# Designing a minibinder for a bacterial DNA methyltransferase

The target is a bacterial site-specific DNA-methyltransferase (adenine-specific).

Target sequence: MADIYYRPDKFTQDMVAQMQGNIKTDRSPEDLLFQVLLDWGVDLTLPVGRETIKGNEVFFVDGNALAACFAKNGEVTEDFCKELAKREPLRIVFRDAGFKDDSVKINIQQIFKLMSPHTEVKTI

Starting binder sequence: DDEKEFKKILKEMMRNFLYLYRNYGFTVEDAREVLEEFSDAPEWVRKELRKLYKFFEQIVKNR

All structures and binding changes described here are computational predictions, not experimental observations.

## The end of helix 3

Q: What happens when the binder's Asn62, at the end of helix 3, is mutated to Leu?

A: Predicted affinity increases. Asn62 makes a hydrogen bond to the backbone of target Val48. Leucine gives that up, but lies against target Val48, Gly49 and Arg50 and forms a backbone hydrogen bond to Arg50, while binder Ile59 and Arg63 lose their contacts with that arginine. A nonpolar side chain probably covers this strand better than a small amide does. This variant becomes the best design so far.

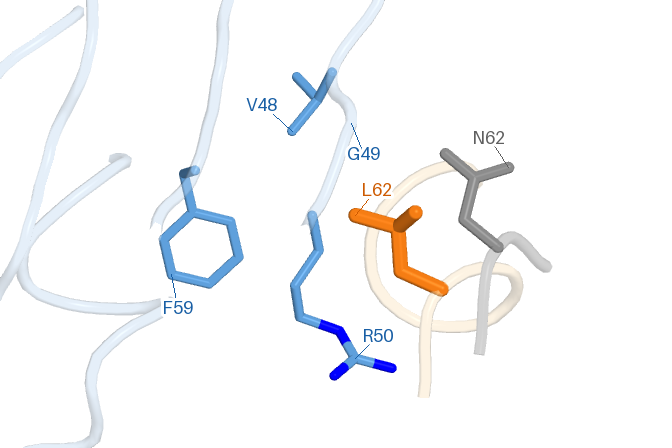
Asn62 to Leu, with the old side chain in gray, the new one in orange, and target Val48, Gly49, Arg50 and Phe59 in blue. Each close-up shows one of several predicted models, with close polar atoms joined by dashes; the text counts only contacts that most of the models share.

## Helix 1 and its surroundings

Q: With Leu62 in place, what does Leu20 to Phe do in helix 1?

A: Predicted affinity stays about the same. Leucine rests against target Phe11, whereas phenylalanine meets target Met15. One hydrophobic contact seems to substitute for another, and Leu20 stays.

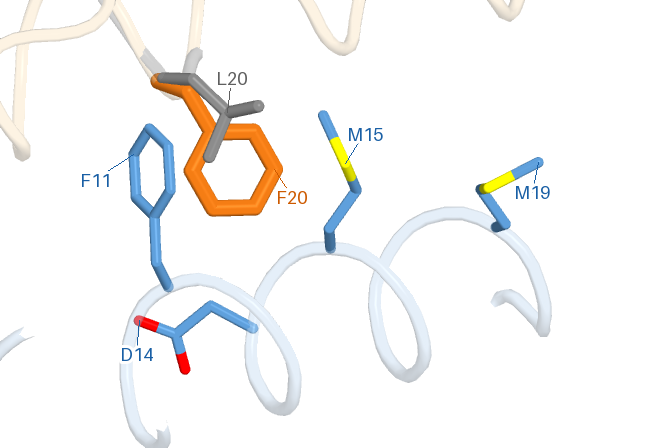
Leu20 to Phe, beside target Phe11, Asp14, Met15 and Met19.

Q: How does the binder fare with Leu10 to Met and Asn16 to Asp in helix 1, plus Leu52 to Met in helix 3?

A: This step is predicted to boost binding. Both methionines keep the leucines' partners: target Phe34 and Leu38 for position 10, and Phe34 for position 52. Asp16 retains the contact with target Met19 and adds packing and a hydrogen bond with target Tyr6, a good partner for a carboxylate.

The binder also shifts, bringing its Met13, Leu20 and Tyr24 against target Tyr6, Met15 and Gln18, respectively. The broader interface may explain the gain, though no single mutation can take the credit. All three are carried forward in the best design so far.

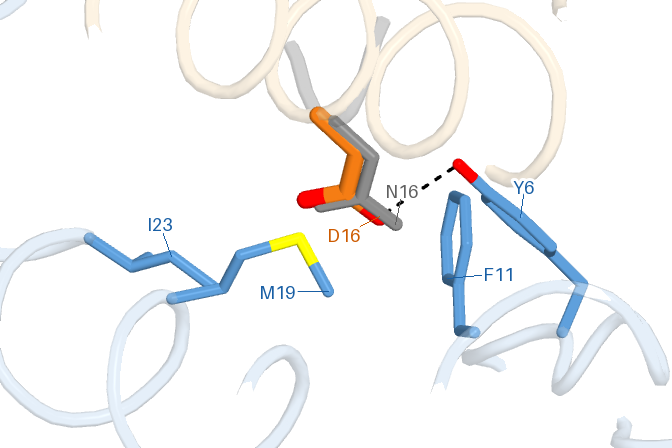
Asn16 to Asp, with target Tyr6, Phe11, Met19 and Ile23.

Q: What follows from Glu12 to Lys, Met13 to Val and Leu20 to Phe, all in helix 1?

A: Predicted binding is essentially unchanged. Position 12 only grazes the target either way, and Val13 loses methionine's contact with target Tyr6. Phe20 keeps target Met15 and Met19 while exchanging Phe11 for Gln18. Other contacts disappear, including the salt bridge from binder Glu33 to target Lys10, so this region appears forgiving. The mutations are not kept.

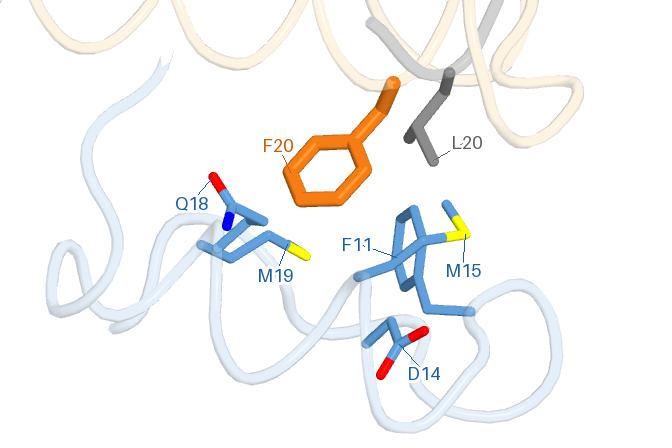
Leu20 to Phe, among target Phe11, Met15, Gln18 and Met19.

Q: What about three consecutive helix 1 mutations, Leu18 to His, Tyr19 to Pro and Leu20 to Lys?

A: Predicted affinity decreases sharply, and the step is discarded. In the best design so far, Leu18 lies against target Glu30 and Asp31, Tyr19 against target Gln18 and Asn22, and Leu20 against target Phe11, Met15 and Met19. The variant cannot be placed reliably, so its contacts are unknown. Proline lacks the backbone amide hydrogen that a helix uses and may distort this one, but the two polar replacements could also contribute.

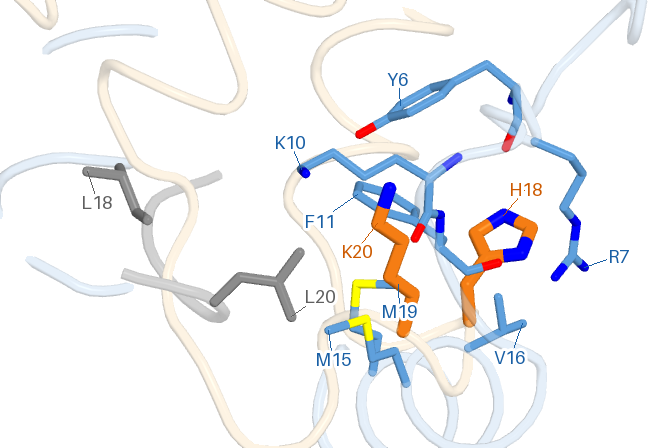
Leu20 to Lys and Leu18 to His, overlaid on the earlier design's pose near target Tyr6, Phe11, Met15 and Met19.

Q: In the same helix, what comes of Ile9 to Leu, Glu12 to Ile and Met14 to Arg?

A: The combination is predicted to diminish binding greatly. Ile9 and Glu12 only brush the target around Tyr6, but Met14 sits against target Phe34, as do binder Met10, Met52 and Phe55. Putting a charged arginine into that hydrophobic cluster is a plausible cause, although three simultaneous changes and no trustworthy pose leave this unproven. None is retained.

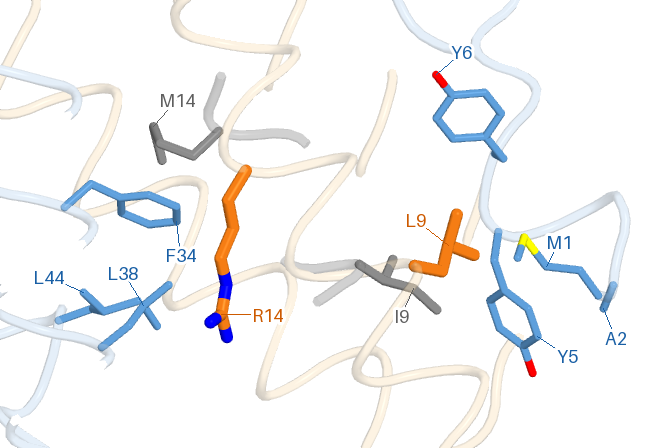
Ile9 to Leu and Met14 to Arg, with target Met1, Tyr6, Phe34 and Leu38.

## Across the three helices

Q: Suppose each helix takes one mutation: Arg15 to Pro, Glu33 to Ala and Gln58 to Ala. What is the result?

A: Predicted affinity decreases. Pro15 still touches target Arg27 but loses Asp31, and Ala33 cannot form the salt bridge to target Lys10. Ala58 gives up glutamine's hydrogen bonds to the backbone of target Leu46 and Val48, along with its packing against Pro47. Several other helix 1 contacts also go. Lost polar interactions and a proline within a helix could each matter, and the step is dropped.

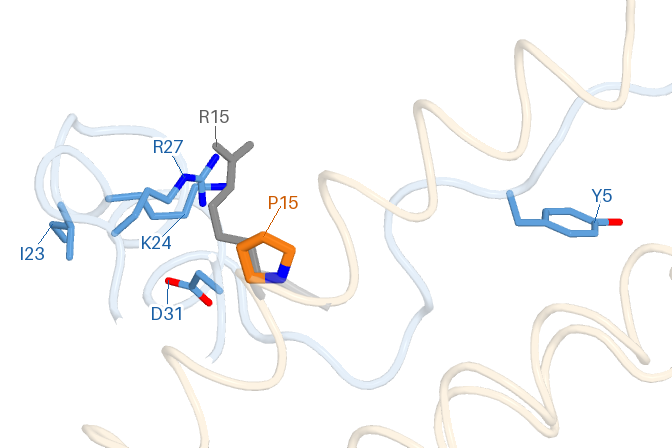
Arg15 to Pro, near target Ile23, Arg27 and Asp31.

Q: Does Glu12 to Phe, alone in helix 1, make a difference?

A: Hardly any, in predicted affinity. Like the glutamate, the ring only skims target Tyr6, so the added hydrophobic surface apparently finds little to cover. Binder Tyr24 loses its hydrogen bond to target Gln18. Glu12 stays.

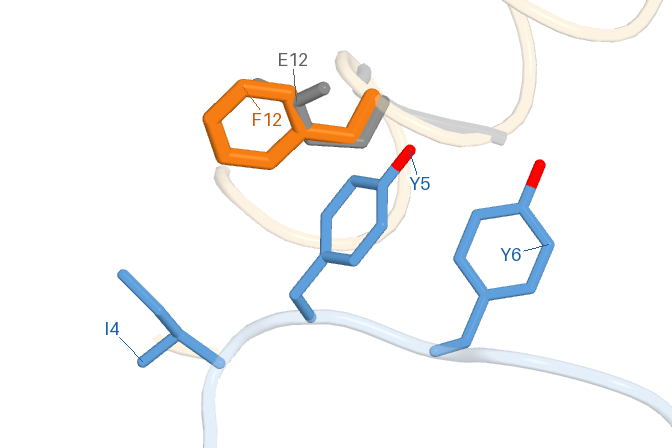
Glu12 to Phe, beside target Ile4, Tyr5 and Tyr6.

Q: What if Glu5 to Tyr in helix 1 joins Val34 to Leu and Glu37 to Asp in helix 2?

A: Predicted binding holds level. Tyr5 scarcely reaches target Ile4, and position 34 moves from target Pro8 and Lys10 to Tyr6 and Phe11. The shorter Asp37 loses the contact with target Pro8 and the hydrogen bond to the backbone of Asp9, yet remains near that residue's negative charge. Gains and losses may cancel, and the mutations are set aside.

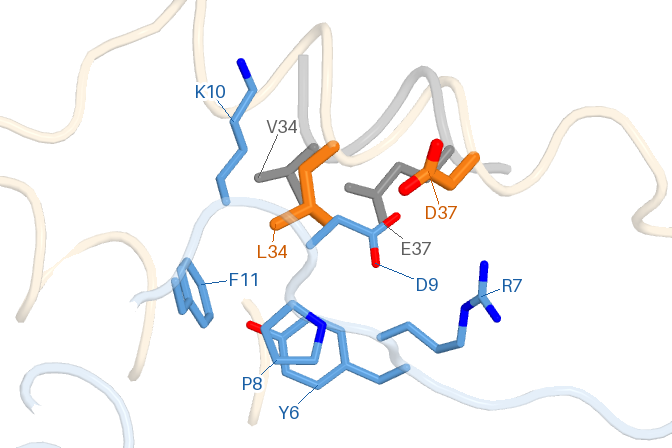
Val34 to Leu and Glu37 to Asp, along the target stretch from Tyr6 to Phe11.

## Helix 1 and the adjoining loop

Q: How does Tyr24 to Glu, in the loop after helix 1, turn out?

A: There is no appreciable change in predicted affinity. Tyrosine touches and hydrogen bonds to target Gln18, while glutamate finds no lasting partner. Binder Asp16, Tyr19 and Leu20 also lose some packing, which suggests that these contacts contribute little. The best design so far keeps Tyr24.

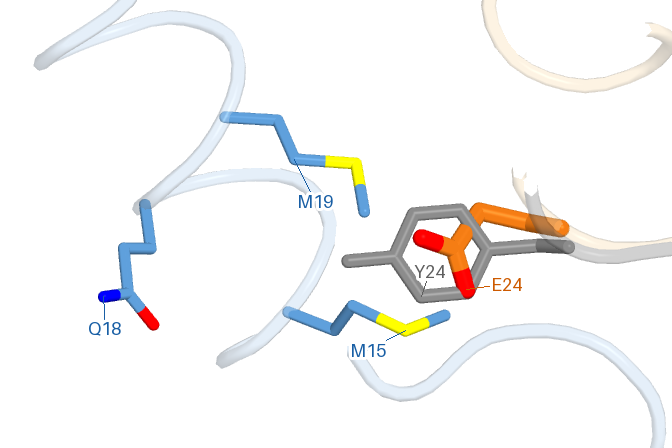
Tyr24 to Glu, with target Met15, Gln18 and Met19.

Q: And Tyr19 to Trp, in helix 1?

A: Predicted affinity is much as before. Tryptophan keeps the packing with target Gln18 and Asn22 and adds Met19, but lacks tyrosine's hydrogen bond to Asn22. The larger ring may simply offset the lost bond, and it is not adopted.

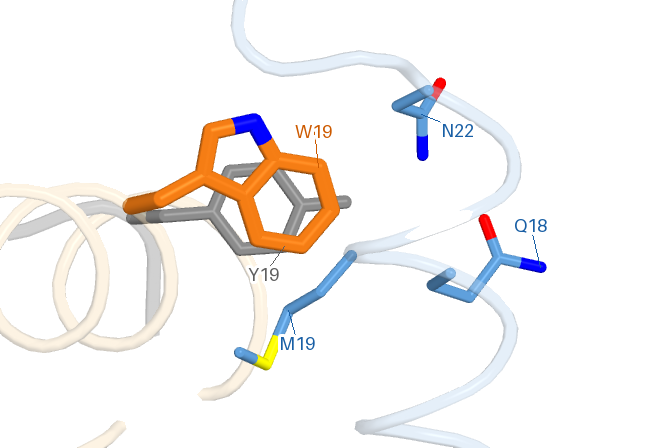
Tyr19 to Trp, near target Gln18, Met19 and Asn22.

Q: What does the charge reversal Glu5 to Arg do near the start of helix 1?

A: It leaves predicted binding about where it was. Neither side chain makes a stable contact with the target, which probably explains why the charge matters so little. Glu5 remains.

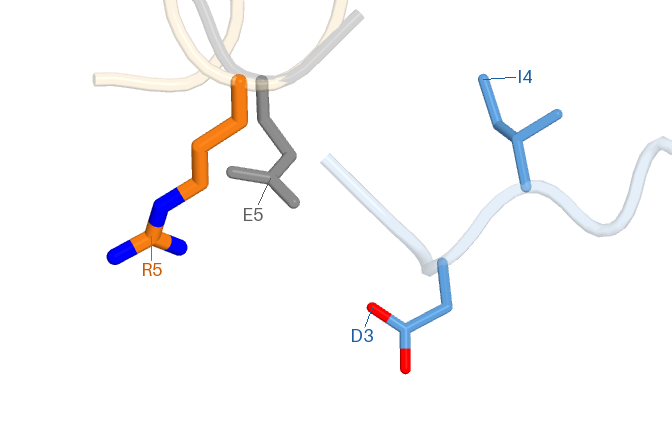
Glu5 to Arg, with target Asp3 and Ile4.

Q: How do Glu12 to Tyr, Asp16 to Ser and Leu20 to Tyr act together in helix 1?

A: Predicted affinity barely moves. Tyr12 reaches target Met19, but Ser16 loses the hydrogen bond to target Tyr6, and Tyr20 leaves leucine's hydrophobic patch. The binder shifts, and its Arg15 gains a salt bridge to target Asp31, perhaps compensating. The Asp16 hydrogen bond thus appears dispensable, at least in this setting. The step is not carried forward.

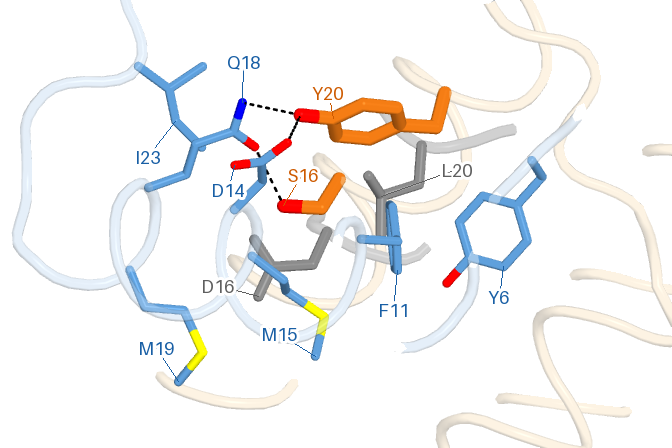
Asp16 to Ser and Leu20 to Tyr, among target Tyr6, Phe11, Met15, Met19 and Ile23.

Q: What happens with Leu20 to Lys on its own?

A: Predicted binding is about equal to that of the best design so far. Lysine abandons target Phe11, Met15 and Met19 and just grazes Asn22 as the pose shifts. The contacts do not explain why this costs so little. Leu20 stays, but the result suggests that lysine alone does not account for the sharp drop seen when it accompanies His18 and Pro19.

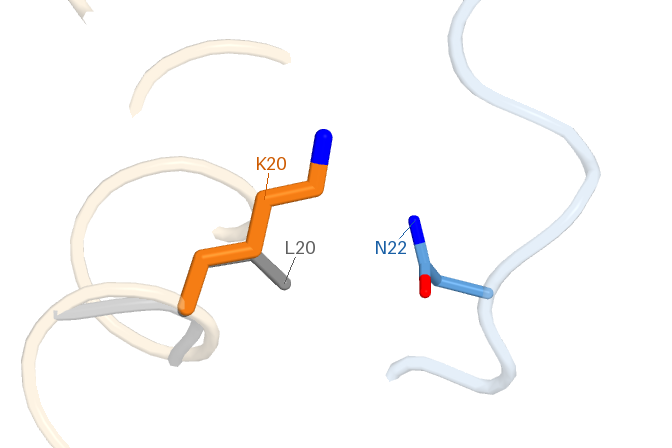
Leu20 to Lys near target Asn22, with the old binder overlaid on the new pose.

## Charged and nonpolar patches

Q: In helix 2, what is the effect of Glu37 to Lys?

A: Predicted affinity remains similar. Glutamate touches target Pro8 and hydrogen bonds to the backbone of Asp9, but also sits close to that aspartate's like charge. Lysine makes no persistent contact, so it may remove attraction and repulsion together. Offering an opposite charge does not guarantee a salt bridge. Glu37 is retained.

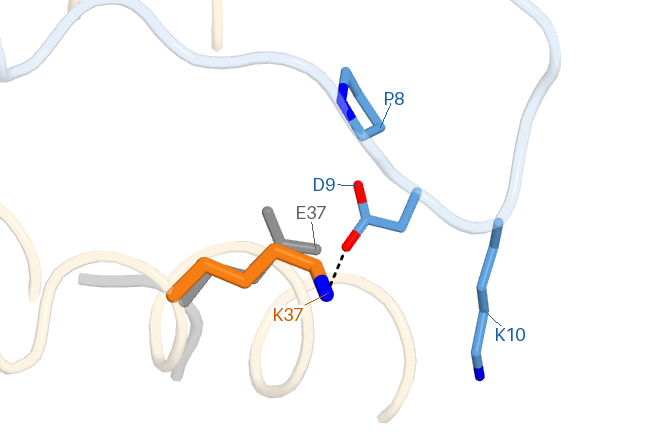
Glu37 to Lys, beside target Pro8, Asp9 and Lys10.

Q: What comes of Met10 to Leu, Asp30 to Glu and Ile59 to Val, one in each helix?

A: The step is predicted to be neutral for binding. Leu10, the starting residue, covers target Phe34 and Leu38 as methionine does, and Val59 preserves the contact with target Glu30. Position 30 has no steady partner in either form. These similar side chains seem to do the same jobs, and the best design so far stands.

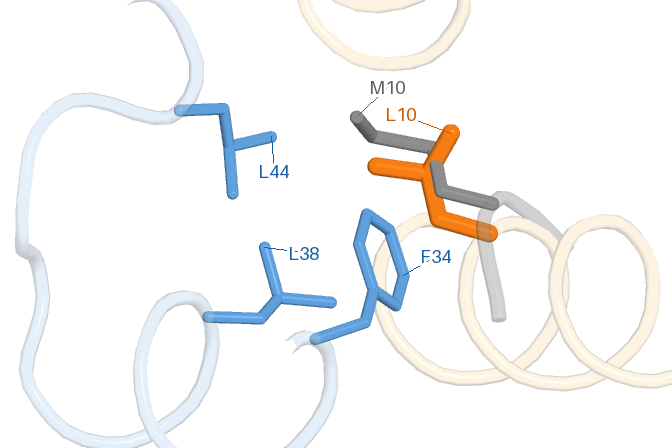
Met10 to Leu, with target Phe34, Leu38 and Leu44.

Q: How does the binder respond to Arg15 to Ser in helix 1?

A: Predicted affinity is practically unaltered. Arginine lies against target Arg27 and Asp31, bringing two positive charges close together. Serine hydrogen bonds to both residues instead, which may make up for the lost packing. Arg15 stays, although a long, charged side chain seems unnecessary here.

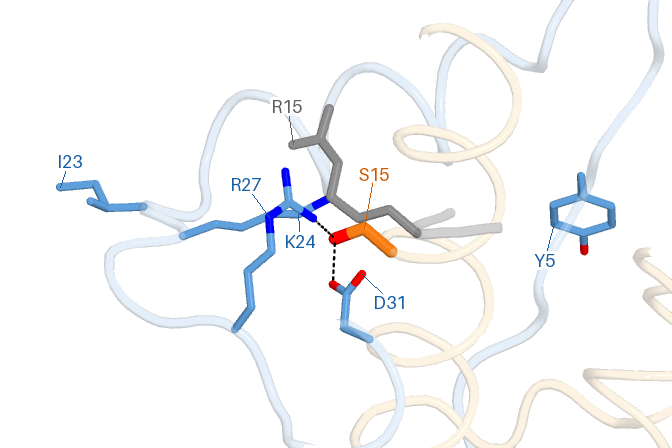
Arg15 to Ser, near target Ile23, Arg27 and Asp31.

Q: What about Lys11 to Arg and Glu12 to Trp in helix 1, with Val34 to Tyr in helix 2?

A: Together they are predicted to diminish binding. Arg11 still lies along target Gln35 and Leu38, but loses lysine's salt bridge to Asp39. Trp12 only brushes target Tyr6. Tyr34 keeps target Pro8, trades Lys10 for Tyr6 and Arg7, and hydrogen bonds to the Arg7 backbone. Elsewhere, binder Arg15 and Asp16 lose packing with target Asp31 and Tyr6, respectively. The missing salt bridge or the added bulk could be responsible, but neither is tested alone. The step is rejected.

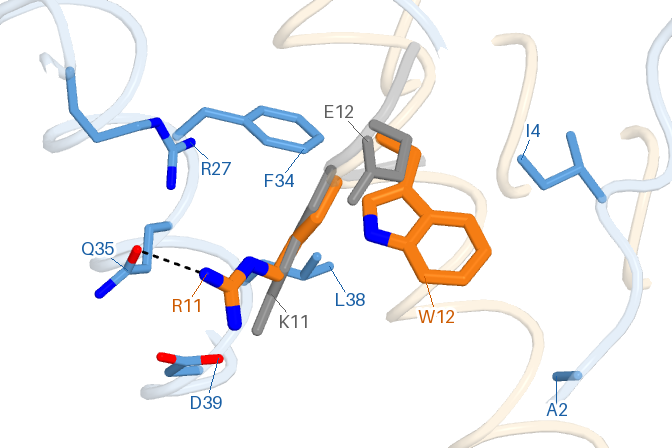
Lys11 to Arg and Glu12 to Trp, with target Ile4, Gln35, Leu38 and Asp39.

Q: Does Met13 to Leu in helix 1 change anything?

A: Predicted binding is comparable. Leucine loses methionine's contact with target Tyr6, and binder Tyr24 loses its hydrogen bond to target Gln18. As in earlier steps, neither interaction appears essential. Met13 is kept.

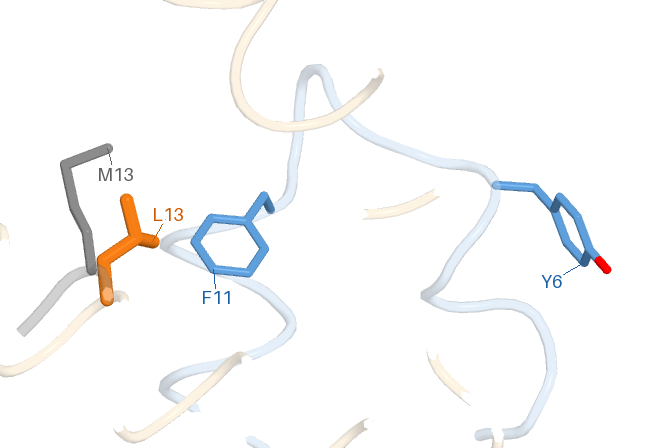
Met13 to Leu, beside target Tyr6 and Phe11.

## The whole interface

The best design overall carries Asn62 to Leu, Leu10 to Met, Asn16 to Asp and Leu52 to Met, and its predicted affinity is higher than that of the starting binder.

Final binder sequence: DDEKEFKKIMKEMMRDFLYLYRNYGFTVEDAREVLEEFSDAPEWVRKELRKMYKFFEQIVKLR

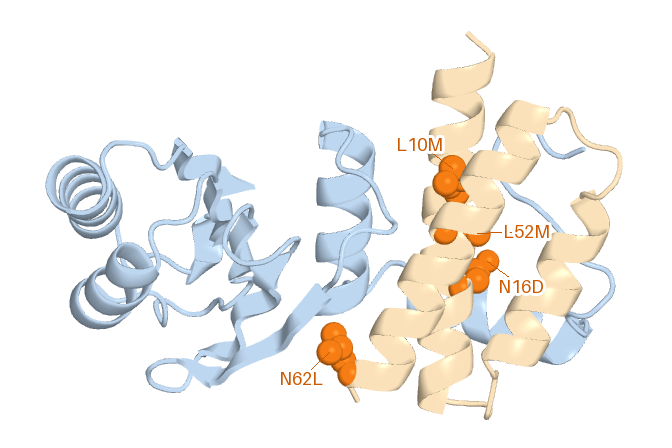
The final complex, with the target in pale blue, the binder in pale orange and the side chains that differ from the start as orange spheres.

The predictions favor a binder that covers target Phe34 and its neighboring leucines with hydrophobic side chains at positions 10, 14, 52 and 55. Either methionine or leucine serves at 10. They also favor leucine over asparagine at 62, against the target strand from Val48 to Arg50, the only gain traced to a single mutation.

Among the binder's polar residues, Lys11 pairs with target Asp39, and Gln58 hydrogen bonds to the backbone of target Leu46 and Val48. Both look worth preserving, as does Leu18, although the evidence comes from combined mutations. Asp16 belongs to a favorable combination that extends the interface toward target Tyr6, but it can be replaced. Binder positions 5, 12, 13, 19, 20, 24 and 37 each accept a substitution with little predicted effect, and position 15 accepts serine.

The predictions disfavor the combinations that put proline into helix 1, bring a charge to position 14 beside target Phe34, or add bulky rings while giving up the salt bridge to target Asp39.